Designing a minibinder for a TIGR04076 family protein

The target was a TIGR04076 family protein from the Terrabacteria group.

Target sequence: MSNAGEGGAKPAGGGKPLGAPRGKRPRIRVSCVDQLGACRCHHGHKPGDVFDFDRDRGKMCAMACHVGFPYIDILRYGGTVPGNEPGTAKFCCPEVDTLNVWLAEIVDE

Starting binder sequence: GIQEQLATLIENIKEDAPDMLDMIQFAKNQIKDATKKYKEMVKEDGANGGITDETKRHKRYVQKLIITLAGMKVRLPLILIKLPIVIAIHN

Predicted complex (target, then binder):
């Protein structure tokens, strides 16, 4: 079961956003959890890199973002990916010389 | 209920297109940076006796980024038509 959180703009006056009672698109954390192959990642990713997909897409390799997007969609639409714990999805880069393994997971708000 | 679930779906779809537009812009930026790096690597390799395997791999990386950008552009129209279809079916 995916968790939906309110991601609306925060007030300039320093107030914290209030949770919305209706569902909204969940936040997705994407982590590099493994790296396979003989070569270094050309973008510079390493196991331990962690990104907020909503805020940090510009910091992730474009190939990883593109390949991962359908899996992230599945999670955001409340689906599950076979072979993964609910709310999670593993995918890998299409680069055969350095294959980063990514874990996408829903983050509660 | 069904009405609430549909509203949630519509809201999620409305954000897919901005996400892909951001990814397209970032891919363009990454291609620019990677191409610049490739040219620097070629120049350095030439000064050191010839093109290295690492530079050849970096060229392929640039080419794959370009292919990725093309793929994003093909997918963008499909994302943009999801919302009108869902609204039309609902109404």
């Amino acid at each position: 079961m995916s968790n939906a959180g309110e991601g609306g703009a925060k007030p300039a006056g320093g107030g914290k956003p209030l949770g919305a009672p209706r569902g909204k698109r969940p936040r997705i954390r994407v982590s590099c959890v493994d790296q396979l192959g003989a070569c270094r990642c050309h973008h510079g990713h390493k196991p331990g890199d962690v990104f907020d997909f909503d805020r940090d897409r510009g910091k992730m390799c474009a190939m990883a973002c593109h390949v991962g997007f359908p899996y992230i969609d599945i999670l955001r639409y409340g689906g599950t990916v076979p072979g993964n714990e609910p709310g999670t999805a593993k995918f890998c880069c299409p680069e055969v010389d350095t294959l980063n393994v990514w874990l996408a997971e829903i983050v509660d708000e | 209920g069904i009405q609430e679930q549909l509203a949630t779906l519509i809201e999620n779809i409305k954000e897919d297109a901005p996400d892909m537009l951001d990814m397209i812009q970032f891919a363009k930026n990454q291609i620019k940076d990677a191409t610049k790096k490739y040219k620097e690597m070629v120049k350095e390799d030439g000064a050191n006796g010839g093109i290295t395997d690492e530079t050849k791999r970096h060229k392929r990386y640039v080419q794959k980024l370009i292919i990725t950008l093309a793929g994003m552009k093909v997918r963008l129209p499909l994302i943009l038509i999801k919302l009108p279809i869902v609204i039309a079916i609902h109404n």

All structures and binding effects described here were computed, and none was measured.

1. If the binder carried His58Tyr and Arg60His, it was predicted to bind about as strongly as the starting baseline. On its second helix, Tyr58 packed against target His42, which the histidine had only grazed, while His60 lost the arginine's salt bridge to target Asp97. A gain and a loss may have cancelled, and neither mutation was kept.

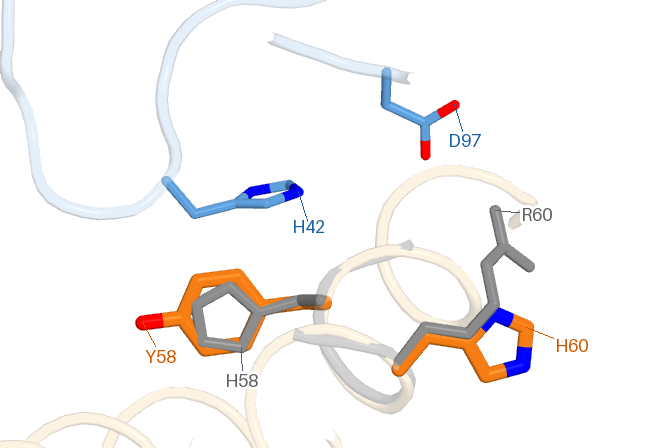
His58Tyr and Arg60His with target His42 and Asp97, showing old side chains in gray, new ones in orange and target residues in blue. In every panel, a dashed line is a polar contact in that particular model; the discussion ignores those that don't recur across predictions.

2. Our model estimated that Ala27Leu diminished binding. Ala27, on the binder's first helix, lay just within reach of target Ala62, and the leucine version could not be placed reliably on the target. There may have been too little room for a larger side chain, so alanine stayed.

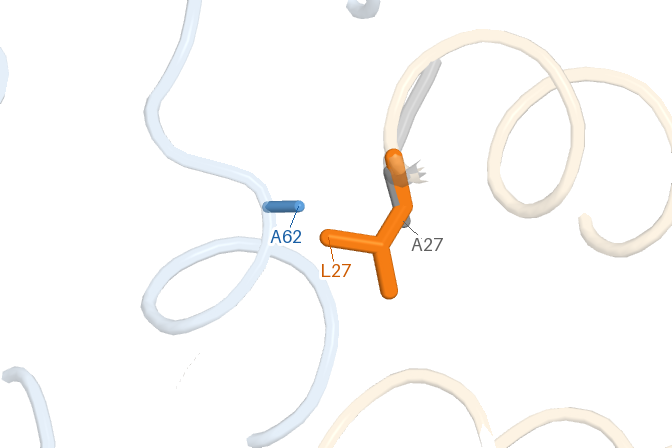
Ala27Leu beside target Ala62.

3. With Glu11Gln and Ile13Leu applied, predicted binding was maintained. Gln11 only brushed target Gly23, and Leu13 rested on target Tyr77 as isoleucine had. Exchanging similar hydrophobic side chains apparently preserved that contact, and the baseline stood.

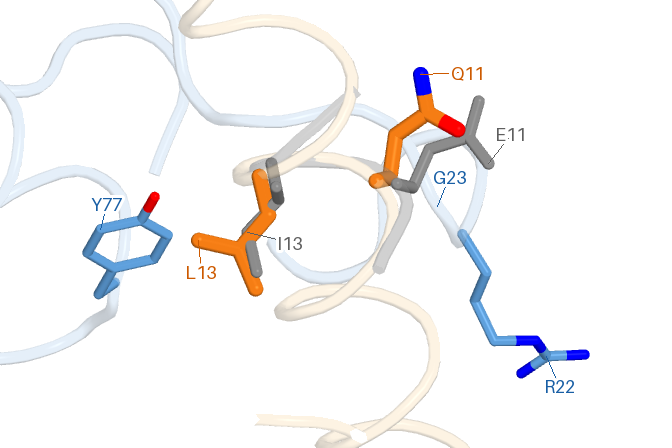
Ile13Leu and Glu11Gln with target Arg22, Gly23 and Tyr77.

4. Given Asn12Tyr and Tyr61Phe, the binder was expected to bind about as strongly as before. Tyr12 spread along the target loop from Pro21 to Pro26, trading asparagine's hydrogen bonds to the backbone of Arg25 and Arg76 for bonds to that of Arg22 and Lys24. Phe61 added target His43 and Cys61 to its existing neighbors, His42 and Met63. The extra contacts brought no clear benefit, and both mutations were dropped.

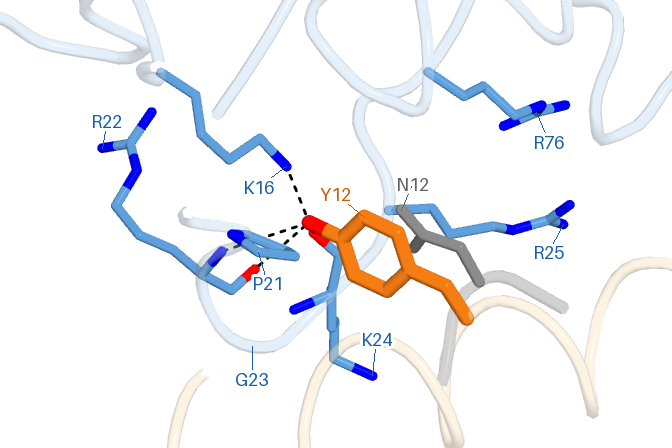
Asn12Tyr with target Lys16, Pro21, Arg22, Gly23, Lys24, Arg25 and Arg76.

5. Our model estimated that Phe26His with His58Tyr boosted binding. His26 lay against target Arg57 and Gly58, as phenylalanine had, and Tyr58 again packed on target His42. Binder Asp22 also settled against target Arg57. Histidine may have suited this polar patch better, or Tyr58 may have helped now that the binder retained Arg60. Neither was tested alone, and the pair became the baseline.

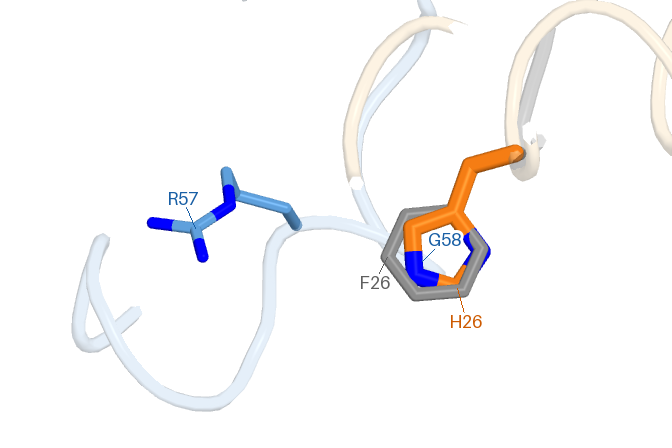
Phe26His with target Arg57 and Gly58.

6. With Asn12Trp and Arg75Asp applied, predicted binding was enhanced. Asn12 had rested on target Arg25 and Tyr77; tryptophan also covered Lys24 and Pro26 and hydrogen-bonded to the Gly23 backbone. Asp75 kept a hydrogen bond to target His66 but lost arginine's packing and backbone bond there. The broad indole ring plausibly fitted the loop well, although tyrosine had also spread across it without benefit, and Asp75 may have contributed. Both were carried forward.

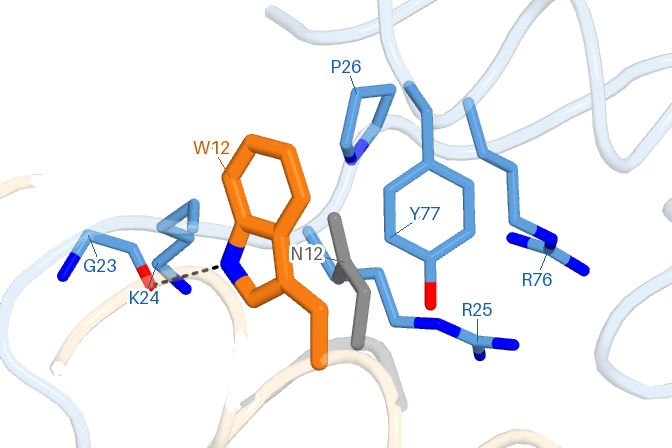
Asn12Trp, with the old binder laid onto the new pose, beside target Gly23, Lys24, Arg25, Pro26, Arg76 and Tyr77.

7. If the binder carried Tyr61Phe alone, it was predicted to bind about as strongly as the baseline. The ring kept target His42 and Met63 and again reached His43 and Cys61. This suggested that the hydroxyl group was dispensable, but removing it offered no advantage, and Tyr61 remained.

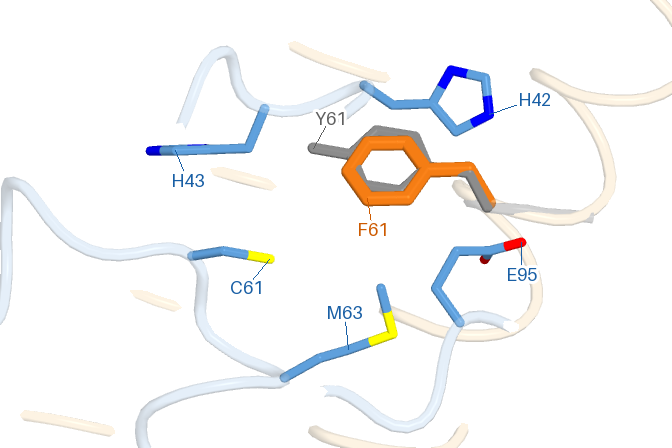
Tyr61Phe with target His42, His43, Cys61, Met63 and Glu95.

8. Our model estimated that Gly71Gln with Pro84Glu left binding essentially unchanged. Gln71 leaned on target His66, which glycine had scarcely reached, while binder position 84 stayed off the interface. Contacts along the first helix were both gained and lost. Filling the space beside His66 seemed to add little, and the baseline was retained.

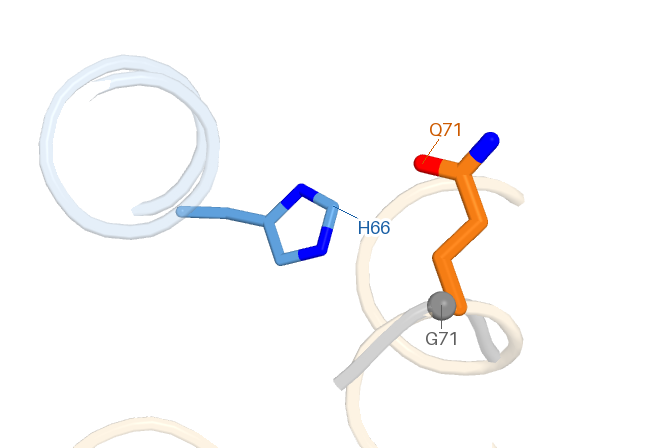
Gly71Gln beside target His66.

9. With Ile87Lys applied, binding was presumably maintained. Neither side chain, near the end of the binder's second helix, made lasting contact with the target, which probably explained why a new charge was tolerated. The mutation was not kept.

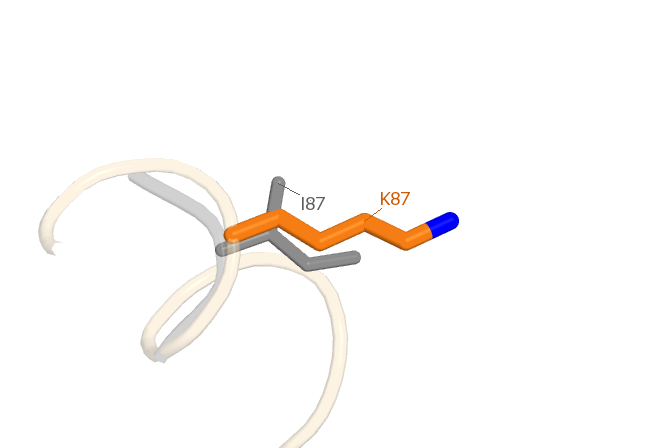
Ile87Lys, with no target residue close enough to draw.

10. Given Asp16Trp and Tyr61Thr, the binder was expected to bind far less strongly. Trp16 still hydrogen-bonded to target Tyr77 and removed a like-charge pairing with Asp73, but it gave up the salt bridge to Arg25. Thr61 hydrogen-bonded to target His42 but lost the ring's packing on His42 and Met63. Binder Asp19 also lost its salt bridge to target Arg76. The missing charge, the missing ring or both could have been responsible, and the design was discarded.

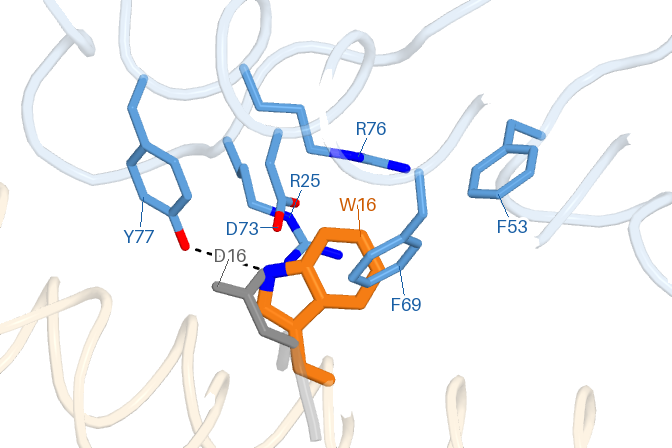
Asp16Trp with target Arg25, Phe53, Phe69, Asp73, Arg76 and Tyr77.

11. Our model estimated that Glu44Lys did not appreciably change binding. This position on the binder's first helix had no stable target partner with either charge, so the reversal probably mattered little. The baseline kept Glu44.

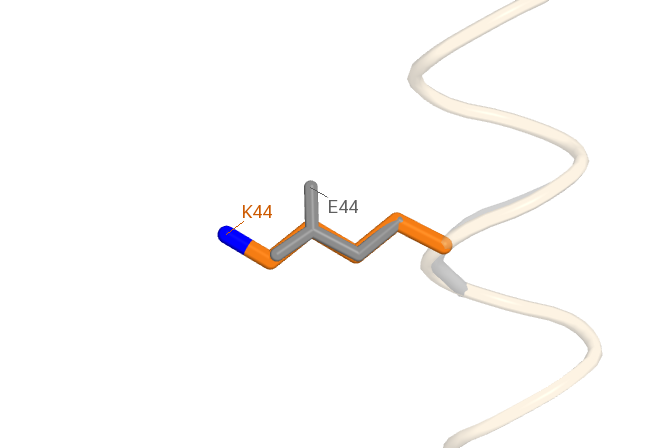
Glu44Lys, with no target residue near enough to show.

12. With Asp19Trp and Asp22Asn applied, predicted binding was reduced. Asp19 had formed salt bridges with target Arg25, Arg57 and Arg76, despite lying near Asp54. Tryptophan replaced these with packing against Phe53, Arg57 and Phe69. Asn22 lost the aspartate's salt bridge to target Arg57 and hardly reached it. Aromatic surface was apparently poor compensation for removing two negative charges beside an arginine cluster, and both aspartates stayed.

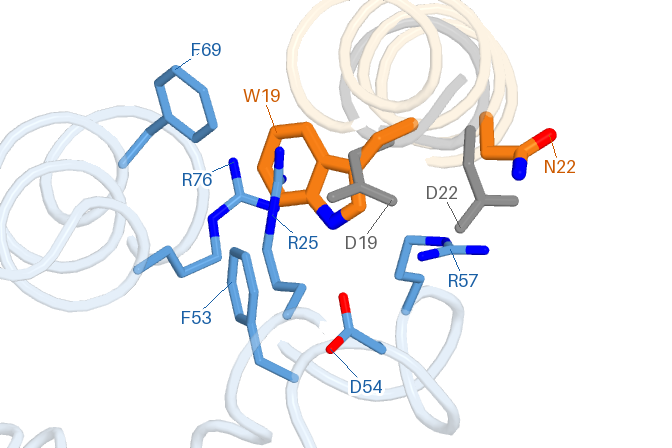
Asp19Trp and Asp22Asn with target Arg25, Phe53, Asp54, Arg57, Phe69 and Arg76.

13. If the binder carried Pro18Asn, it was predicted to bind more strongly. Neither residue held a contact with the target, so the effect was probably indirect. Binder His26 gained hydrogen bonds to the backbone of target Arg57 and Met60 and shifted its packing from Arg57 to Ala62, while Ile13 left target Tyr77. Proline cannot donate a backbone hydrogen bond, and replacing it may have let the first helix sit more favorably. This design became the baseline.

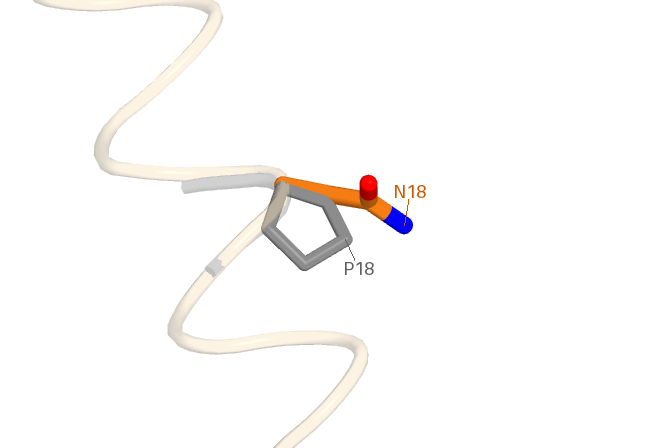
Pro18Asn, with no target residue within drawing range.

14. Our model estimated that Met23Glu with Met72Leu greatly diminished binding. Met23 had nestled among target Arg57, Cys65, His66 and Phe69, whereas glutamate touched only Cys65 and Phe69. Leu72 kept target His66 but exchanged Ala62 for Phe69. Binder Gln5, Thr8 and Leu9 also lost their hold on the target loop from Ala20 to Arg22. Placing a charge on a largely nonpolar patch was a plausible cause, though the branched leucine could have shared the blame. Both methionines were retained.

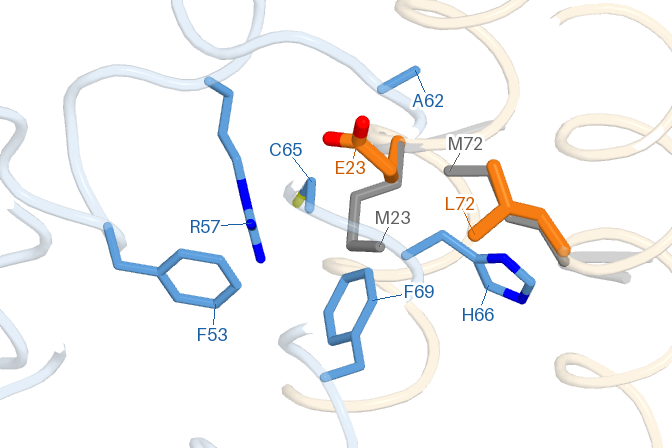
Met23Glu and Met72Leu with target Phe53, Arg57, Ala62, Cys65, His66 and Phe69.

15. With Gly46Lys and Tyr58Phe applied, binding was presumably maintained. Binder position 46 remained clear of the target, and Phe58 packed on target His42 as tyrosine had. The ring seemed sufficient for that contact without its hydroxyl, and the baseline did not change.

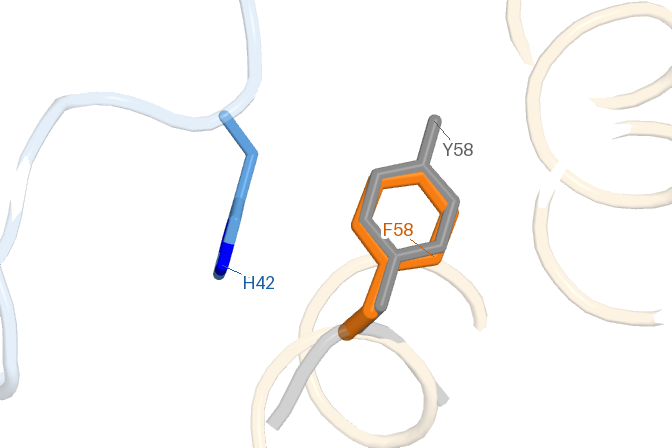
Tyr58Phe beside target His42.

16. Given Leu65Lys and Gly71Ala, the binder was expected to bind about as strongly as the baseline. Leu65 had packed on target Met63, while lysine only skimmed it and nearby His43, Cys61 and Ala62. Ala71, like glycine, scarcely met target His66. Binder His26 lost its hydrogen bonds to the target backbone as Gln30 gained one to Met60, so these neighbors may have compensated for each other. Neither mutation was adopted.

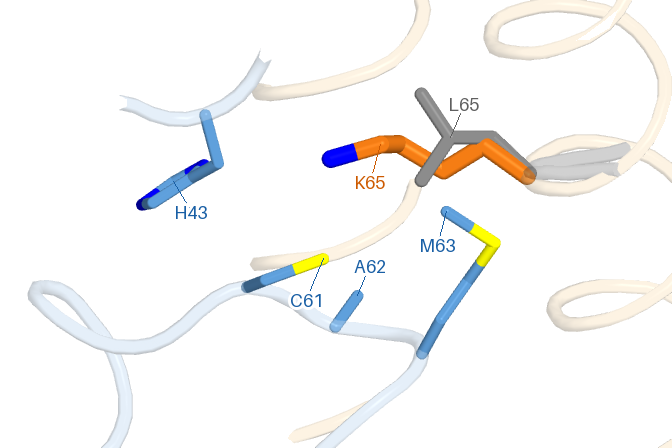
Leu65Lys with target His43, Cys61, Ala62 and Met63.

The best binder was design 13, which carried Asn12Trp, Pro18Asn, Phe26His, His58Tyr and Arg75Asp. It was predicted to bind far more strongly than the starting binder, with a confidently modelled interface.

Final binder sequence: GIQEQLATLIEWIKEDANDMLDMIQHAKNQIKDATKKYKEMVKEDGANGGITDETKRYKRYVQKLIITLAGMKVDLPLILIKLPIVIAIHN

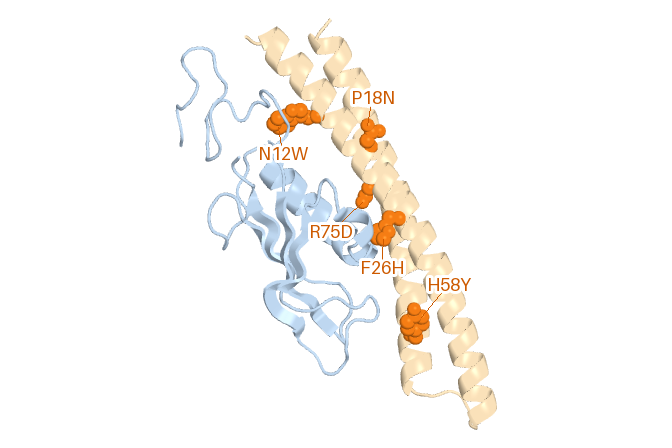
The whole final complex, with the target in pale blue, the binder in pale orange and the side chains that differ from the start as orange spheres.

On the binder's first helix, the predictions favored acidic residues at 16, 19 and 22, which joined Glu15 in facing target Arg25, Arg57 and Arg76. They also favored tryptophan at 12 along the target's Pro21 to Pro26 loop, methionine at 23 against Cys65, His66 and Phe69, histidine at 26 near the Arg57 and Met60 backbone, and asparagine over proline at 18.

On the second helix, the preferred design placed aromatic rings at 58 and 61 against target His42, with Tyr61 also on Met63; phenylalanine served about as well at either position. Binder Met72 and Asp75 met target His66, while Arg60 and Lys64 paired with target Asp97 and Glu95. Most of these preferences came from paired mutations or from modelled contacts, so individual contributions remained uncertain.

The predictions argued against leucine at binder position 27 and, within the pairs tested, against replacing the aspartates at 16, 19 and 22, putting a charge at 23 or losing the ring at 61. Overall, they favored acids opposite the target's arginines, uncharged packing over its helical face, and a small residue beside its Ala62.